The binder covered a patch of an euryarchaeal flavin reductase like domain-containing protein, where a short helix lies among strands and loops bearing several charged side chains. The binder, a 71-residue miniprotein, laid two helices across this surface and ended in a loop tail.

Target sequence: MRFYQLHPQVVVLIGTATEEKENFMPAAWASPLSFKPPLFGVAISPKRYTYNAILASEEFTVNYCTLEMADIVARTGEVSGRVVNKKEKFNIKTRRGEVVKAPVVEGCYAHLECKLKDYFEVGDHFLFVGEVLKFSHDLKDLKPLIYLWEDTYTTISDVRILKPREK

Starting binder: DRERLRRFREFAKKARKKYRRLLRELRKRAKREGMSRKEYRRLVDLIWASYDKSLAKAFGSLGEPDRFLVQ

Folding the sequences together gives this model.
Amino acid sequence: MRFYQLHPQVVVLIGTATEEKENFMPAAWASPLSFKPPLFGVAISPKRYTYNAILASEEFTVNYCTLEMADIVARTGEVSGRVVNKKEKFNIKTRRGEVVKAPVVEGCYAHLECKLKDYFEVGDHFLFVGEVLKFSHDLKDLKPLIYLWEDTYTTISDVRILKPREK
Amino acid sequence: DRERLRRFREFAKKARKKYRRLLRELRKRAKREGMSRKEYRRLVDLIWASYDKSLAKAFGSLGEPDRFLVQ
């Protein structure tokens, strides 16, 4: 096992729209980076269709996946958006973003609509930094999709709620 | 090499500007000529393929390591 094979990490689908098509790429190397300005980062290989699509459109969505989406996540990761229209092939239900042209995936527990701010080489990937223009969520009955290794996914179990500090 | 990365990023910016310009011109032509949806789609796909291939070639032509062969 290599160090980057040991997760666990939440899984998102990165949504893009170009004149050519809508596309979705599963990603686990993604995180909030800043409060002000509100920034989100995702590491993307230059070999991915999504790399070129974000550069072309300068927009992307971040779609936080649920456990029941494990099959869609796995299938979208097995094929290239360069040769497959993933929305059509996997019947991915989407809606239009409120502030970006990139699609928002229905059934997720949270969404970010981002405009590309910059991107940086970080070894064999580029860190794409997006400014978060819109955030939406529905956290009722939350079962976040968590990637472990190989084709193994899980979600949260026991929840500890600690007593808030009174100040 | 940092100089190679800088050249790639500059090339990518130019390629993106050309891609966007060609799409704008196609949209204007499509409206002016009442282009069919099928023909519009075909020309969009050609413009995208040119953009996508140019970036793949430029990235590889910069002598990038074997990481292009990841899986």

All structures and outcomes were computed, not measured, with each change judged from a model's rating of the predicted interface. Each step started from the reference, the best design so far. Target residues are labelled as such; all others are the binder's.

## Step 1: D52E, L69E

D52, on helix 2, hydrogen-bonded to target N52 and paired with target R82; the tail's L69 had no steady partner. Scoring D52E with L69E suggested far better binding, and this became the reference. E52 kept both polar links, E69 formed a salt bridge with target R48, and the pose shifted. Either acid may have helped beside these arginines.

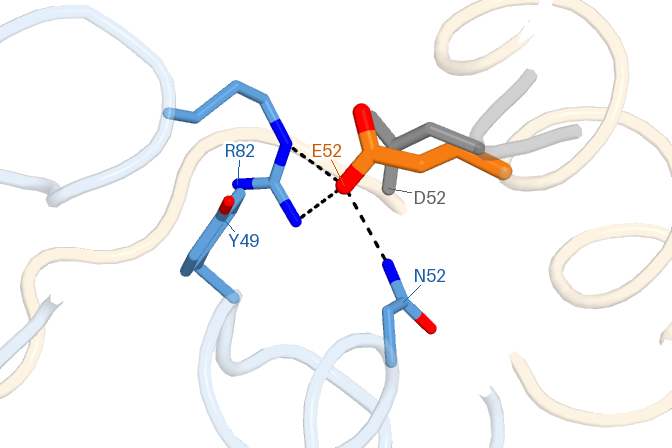
D52E beside target Y49, N52 and R82, with the old side chain gray, the new one orange and target residues blue. Here and below, any dashes link polar atoms that lie close in one sampled model; the text counts only contacts that most of the models share.

## Step 2: R41P, E52K, Q71Y

R41 hydrogen-bonded to the backbone of target E19 and E20, E52 held target N52 and R82, and Q71 grazed target Y147. Bearing R41P, E52K and Q71Y, the binder was predicted to bind far less strongly. No reliable pose emerged. Proline may have distorted helix 2, and lysine may have repelled target R82.

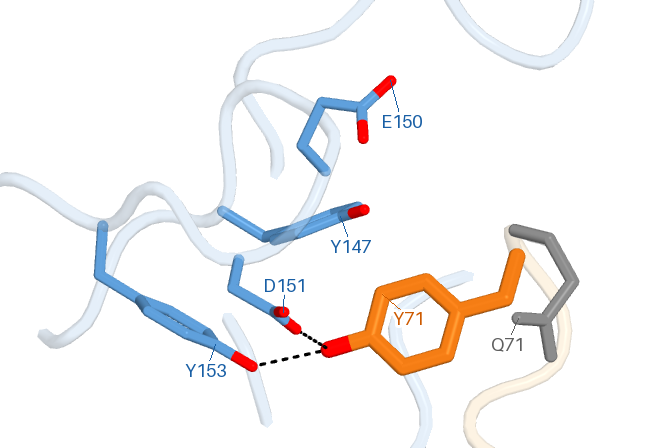
Q71Y with target Y147, E150, D151 and Y153.

## Step 3: L62V, E69R

In the tail, L62 had no regular contact and E69 paired with target R48. The takeaway for L62V with E69R was that predicted binding held about steady, so the reference stayed. V62 brushed target K47 and R69 found no partner, suggesting that the salt bridge was dispensable.

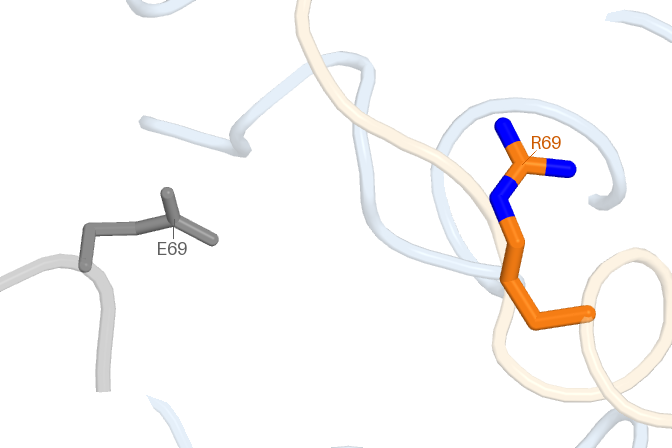
E69R, with the old binder laid onto the new pose and no target residue near enough to draw.

## Step 4: W48M

W48, on helix 2, lay against target T18, E20, Y49, N52 and A56. In W48M versus the reference, the predicted advantage went to the reference by a wide margin. Methionine reached only target Y49 and N52; its slim chain probably could not cover the surface that the broad indole had.

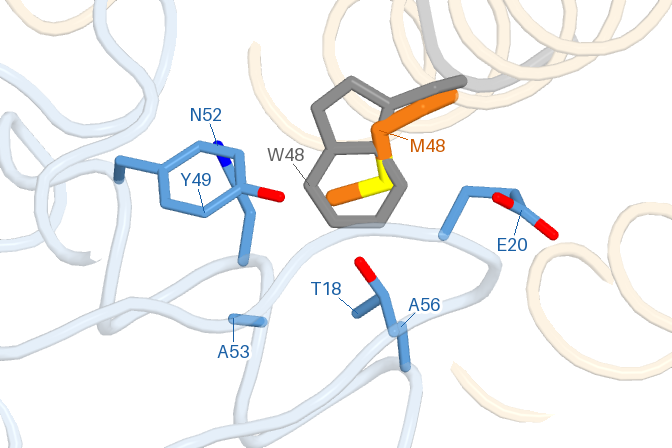
W48M among target T18, E20, Y49, N52, A53 and A56.

## Step 5: A12L, L23K, E64Q

On helix 1, A12 grazed target Y119 and L23 rested on target E19; the tail's E64 lacked a partner. As for A12L, L23K and E64Q, the binder ended up with about the same predicted binding, and none was kept. L12 met target L55 and Y119, K23 paired with target E19 and E20, and Q64 touched target K47. Packing lost elsewhere may have offset these gains.

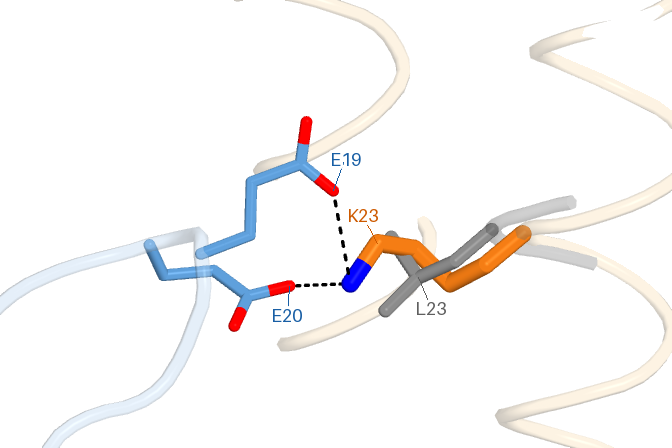
L23K beside target E19 and E20.

## Step 6: L5I

L5, early in helix 1, leaned on target F120. Scoring L5I suggested poorer binding. Isoleucine made no lasting contact, perhaps because branching nearer the backbone changed its reach.

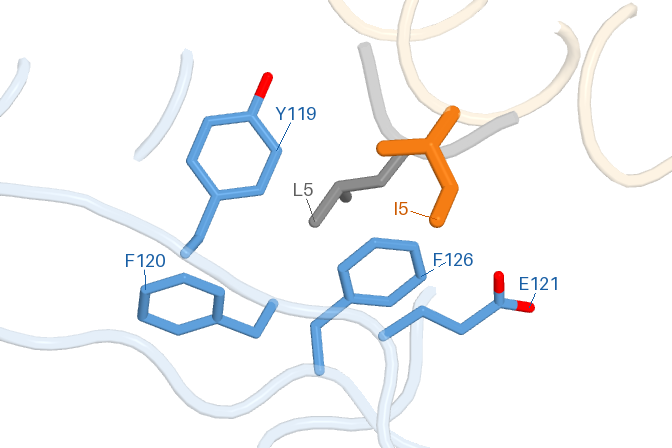
L5I with target Y119, F120, E121 and F126.

## Step 7: W48H, D66V

W48 spanned the surface from target T18 to A56, while the tail's D66 had no fixed partner. With W48H and D66V, the binder was expected to bind far less strongly. It could not be placed confidently. Given step 4, losing the large ring was the likelier cause.

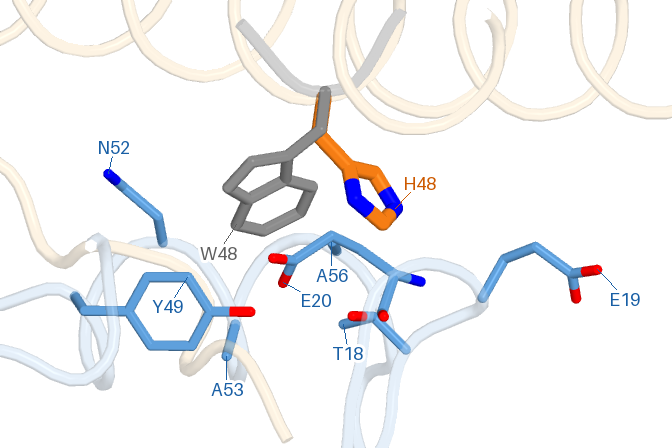
W48H laid onto the earlier pose, near target T18, E20, Y49, N52 and A56.

## Step 8: E64M

E64 made no consistent contact with the target. For E64M, the upshot was that computed binding deteriorated. Methionine lay against target K47 and L5 left target F120, but both kinds of change also accompanied the tie in step 5, so the contacts do not explain this.

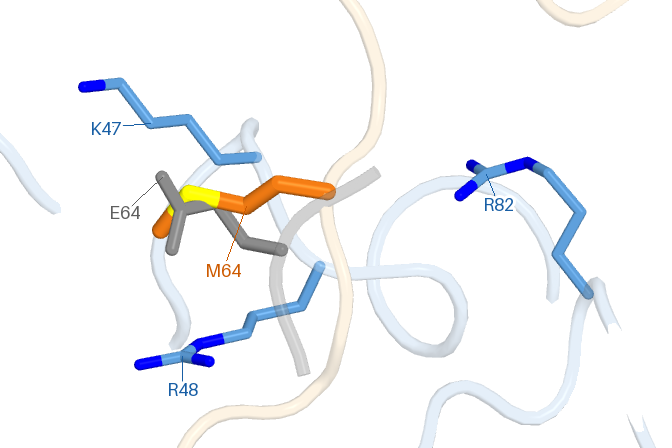
E64M near target K47, R48 and R82.

## Step 9: R4A, L55T

R4 paired with target E121, and the binder's L55 sat against target N52 and L55. Setting R4A with L55T against the reference, the prediction favored the reference. A4 lost the salt bridge, and T55 hydrogen-bonded to target N52 while E52 stopped doing so. Lost charge pairing or lost hydrophobic packing could account for it.

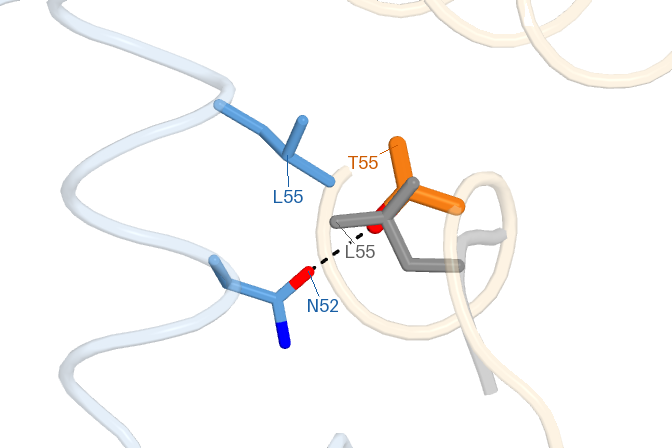
The binder's L55T beside target N52 and L55.

## Step 10: Y19L, E52D

Y19 rested on target A56, and E52 linked target N52 and R82. As for Y19L with E52D, the modelled binder ended up binding far worse. There was no trustworthy pose. Both side chains became shorter, so lost reach is plausible at either site.

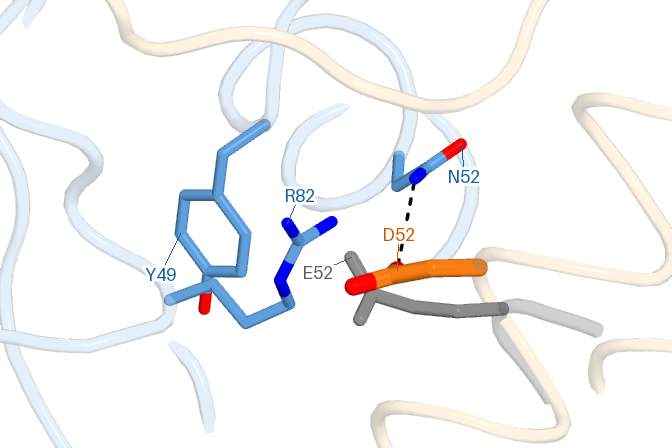
E52D with target Y49, N52 and R82.

## Step 11: A12I, D66L

A12 only skimmed target Y119, and D66 had no steady contact. Scoring A12I with D66L suggested essentially unchanged binding, and the reference stood. In a shifted pose, I12 met target L55 and the L66 backbone hydrogen-bonded to target K47. The binder's L5 and L55 lost packing, possibly cancelling the gain.

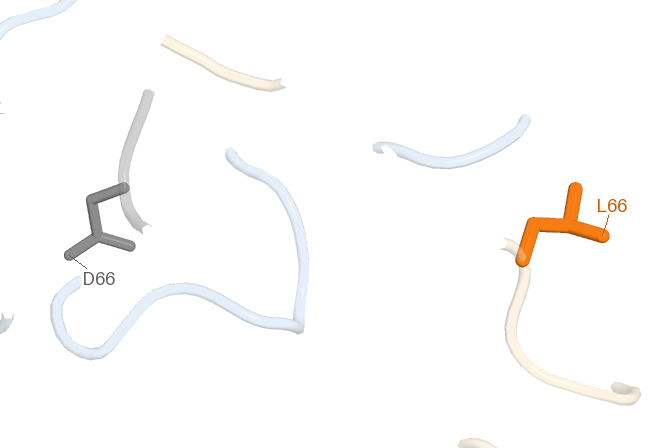
D66L, with the old binder laid onto the new pose and no target residue within drawing range.

## Step 12: R9I, E52Y, E69K

R9, E52 and E69 formed salt bridges with target D118, R82 and R48, respectively. Carrying R9I, E52Y and E69K, the binder was predicted to bind much less strongly. Its placement was uncertain. Removing so much charge complementarity probably hurt, though no single replacement can be blamed.

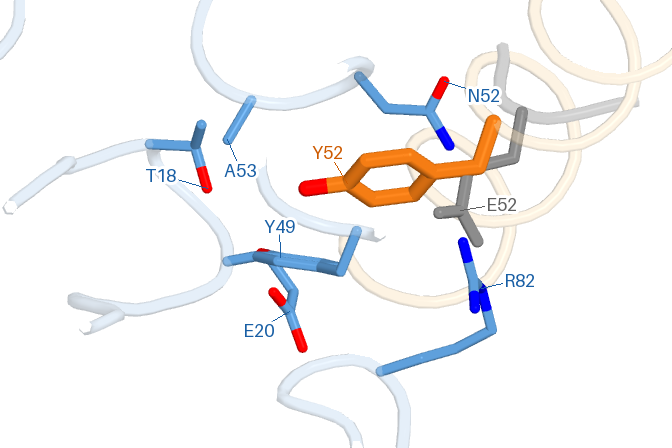
E52Y laid onto the earlier pose, near target Y49, N52 and R82.

## Step 13: R4A, R16N, E64R

R4 paired with target E121, R16 held target A56 and E58, and E64 was unengaged. The takeaway for R4A, R16N and E64R was that predicted binding declined. The pose moved: N16 hydrogen-bonded to target E58 and the target L55 backbone, and R64 took over target E121. These links apparently did not make up for the salt bridges lost from helix 1.

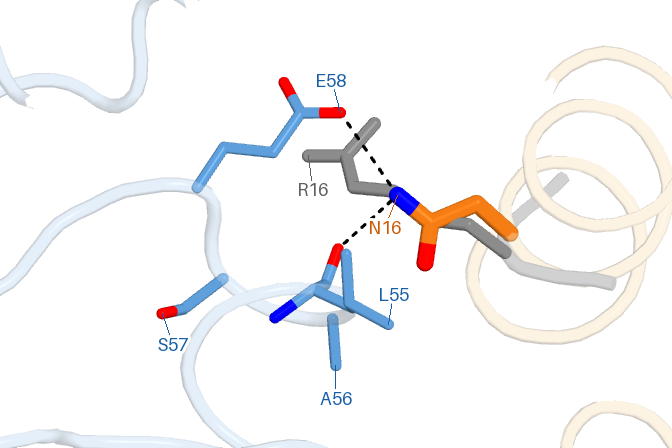
R16N beside target L55, A56, S57 and E58.

## Step 14: R4E, G63F, F68Y

R4 bridged to target E121; the tail's G63 and F68 had no stable contacts. Comparing R4E, G63F and F68Y with the reference gave the reference a large predicted advantage. In a shifted pose, F63 touched target N52 and R82, Y68 met target E78, and E4 had no partner. Charge reversal or crowding around the partners of E52 may have been responsible.

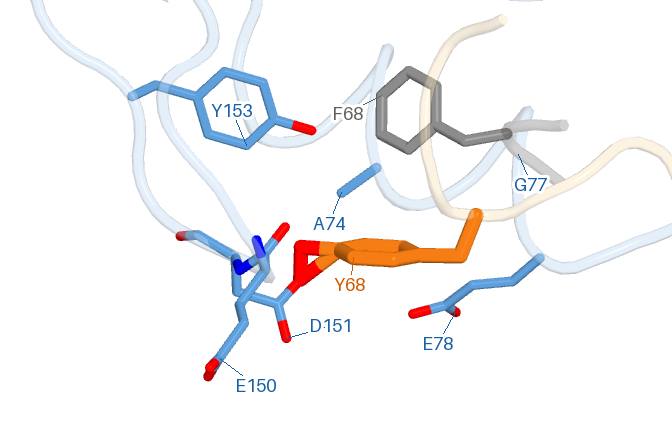
F68Y, with the old binder laid onto the new pose, near target G77, E78 and Y153.

## Step 15: E52L

E52 hydrogen-bonded to target N52 and paired with target R82. As for E52L, the binder ended up binding worse in the prediction. Leucine still lay against target N52 but made neither polar link, the cleanest sign that the carboxylate mattered.

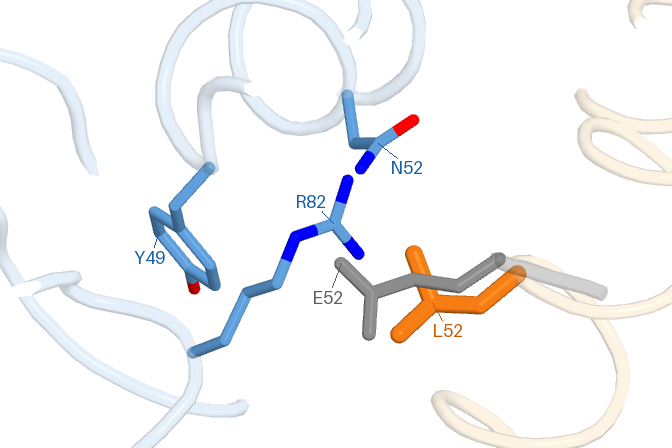
E52L beside target Y49, N52 and R82.

## Step 16: R4I, L23K, Y51L

R4 paired with target E121, L23 touched target E19, and the binder's Y51 lay on target A56, hydrogen-bonding to its backbone. Scoring R4I, L23K and Y51L suggested far poorer binding. No dependable pose resulted. L23K had been tolerated in step 5, so suspicion fell on losing R4 or the aromatic ring.

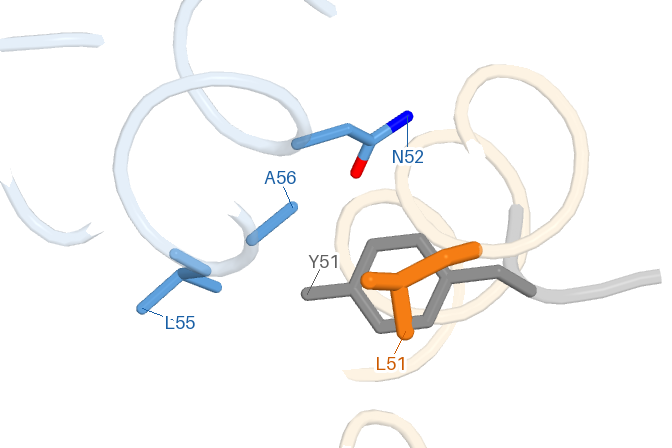
The binder's Y51L laid onto the earlier pose, with target N52, L55 and A56.

## Step 17: F8S, F59Y, F68Q

F8 brushed target Y119, F59 sat against target P46 and F126, and F68 had no regular partner. Bearing F8S, F59Y and F68Q, the binder was modelled as binding far less strongly. Its position was unresolved. Each replacement added polarity, which may have weakened hydrophobic packing at the interface or within the binder.

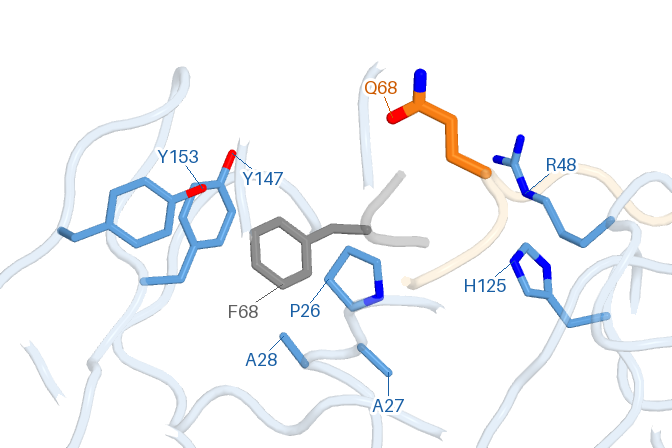
F68Q laid onto the earlier pose, near target P26, A27, R48 and H125.

## Step 18: F59L

F59, late in helix 2, contacted target P46 and F126. For F59L, the upshot was that predicted binding improved, making this the reference. Leucine kept both partners and added target Y51. The pose shifted, bringing the S61 backbone to target K47 and L62 to target P46 and D124. The smaller hydrophobe probably let this end settle closer.

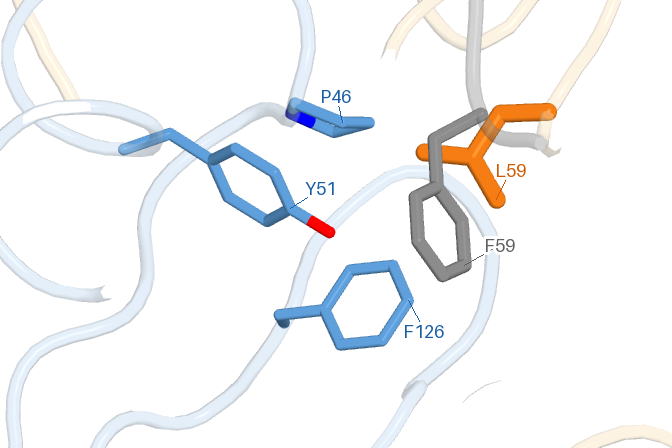
F59L among target P46, Y51 and F126.

## Step 19: F8Y, A12V, Y51F

F8 now lay on target Y119 and F126, A12 grazed target Y119, and the binder's Y51 held target A56. In F8Y, A12V and Y51F versus the reference, the predicted advantage went to the variant, which was kept. The Y8 hydroxyl could now hydrogen-bond to target Y51, V12 met target L55, and F51 spread over target N52, L55 and A56. Fuller coverage of the target helix likely helped, though the contributions were not separated.

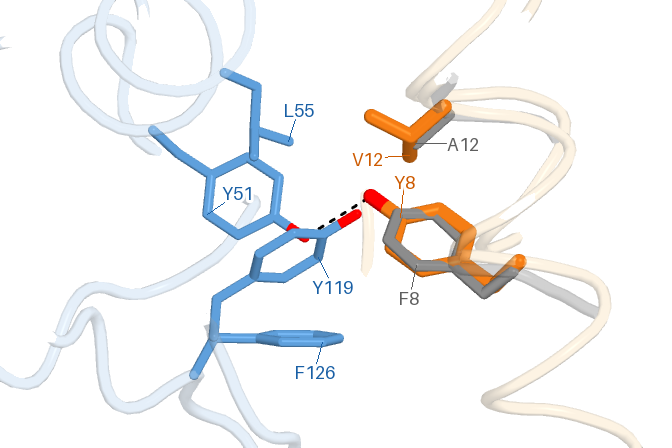
F8Y and A12V with target Y51, L55, Y119 and F126.

## What the target favored

The best design came from step 19. It carried F8Y, A12V, Y51F, D52E, F59L and L69E, and was predicted to bind far better than the start, with a confidently modelled interface.

Final binder: DRERLRRYREFVKKARKKYRRLLRELRKRAKREGMSRKEYRRLVDLIWASFEKSLAKALGSLGEPDRFEVQ

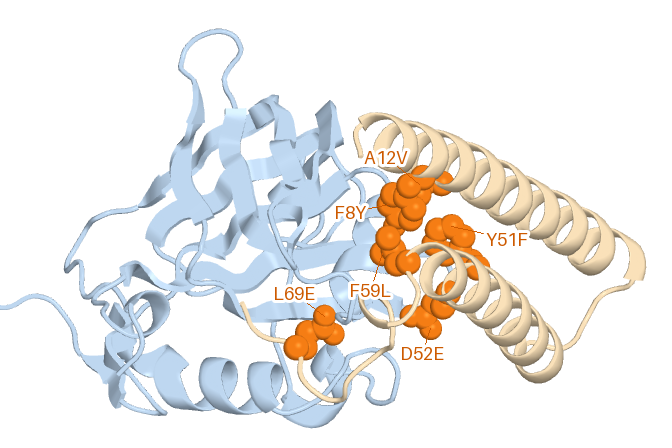
The final complex, target pale blue and binder pale orange, with side chains that differ from the start as orange spheres.

The predictions favored hydrophobic cover for the target helix and its surroundings: tryptophan at binder position 48, leucine at 59 and, on evidence from combined replacements, Y8, V12, F51 and L55. Around that core they favored complementary charges, most clearly glutamate at 52 facing target N52 and R82, and probably arginines at 4, 9 and 16 facing target E121, D118 and E58. The tail made extensive contacts in the final model, but their worth went untested.

The predictions argued against shrinking W48, removing the acid at 52, putting isoleucine at 5 or methionine at 64 and, less certainly, giving up the salt bridges of helix 1.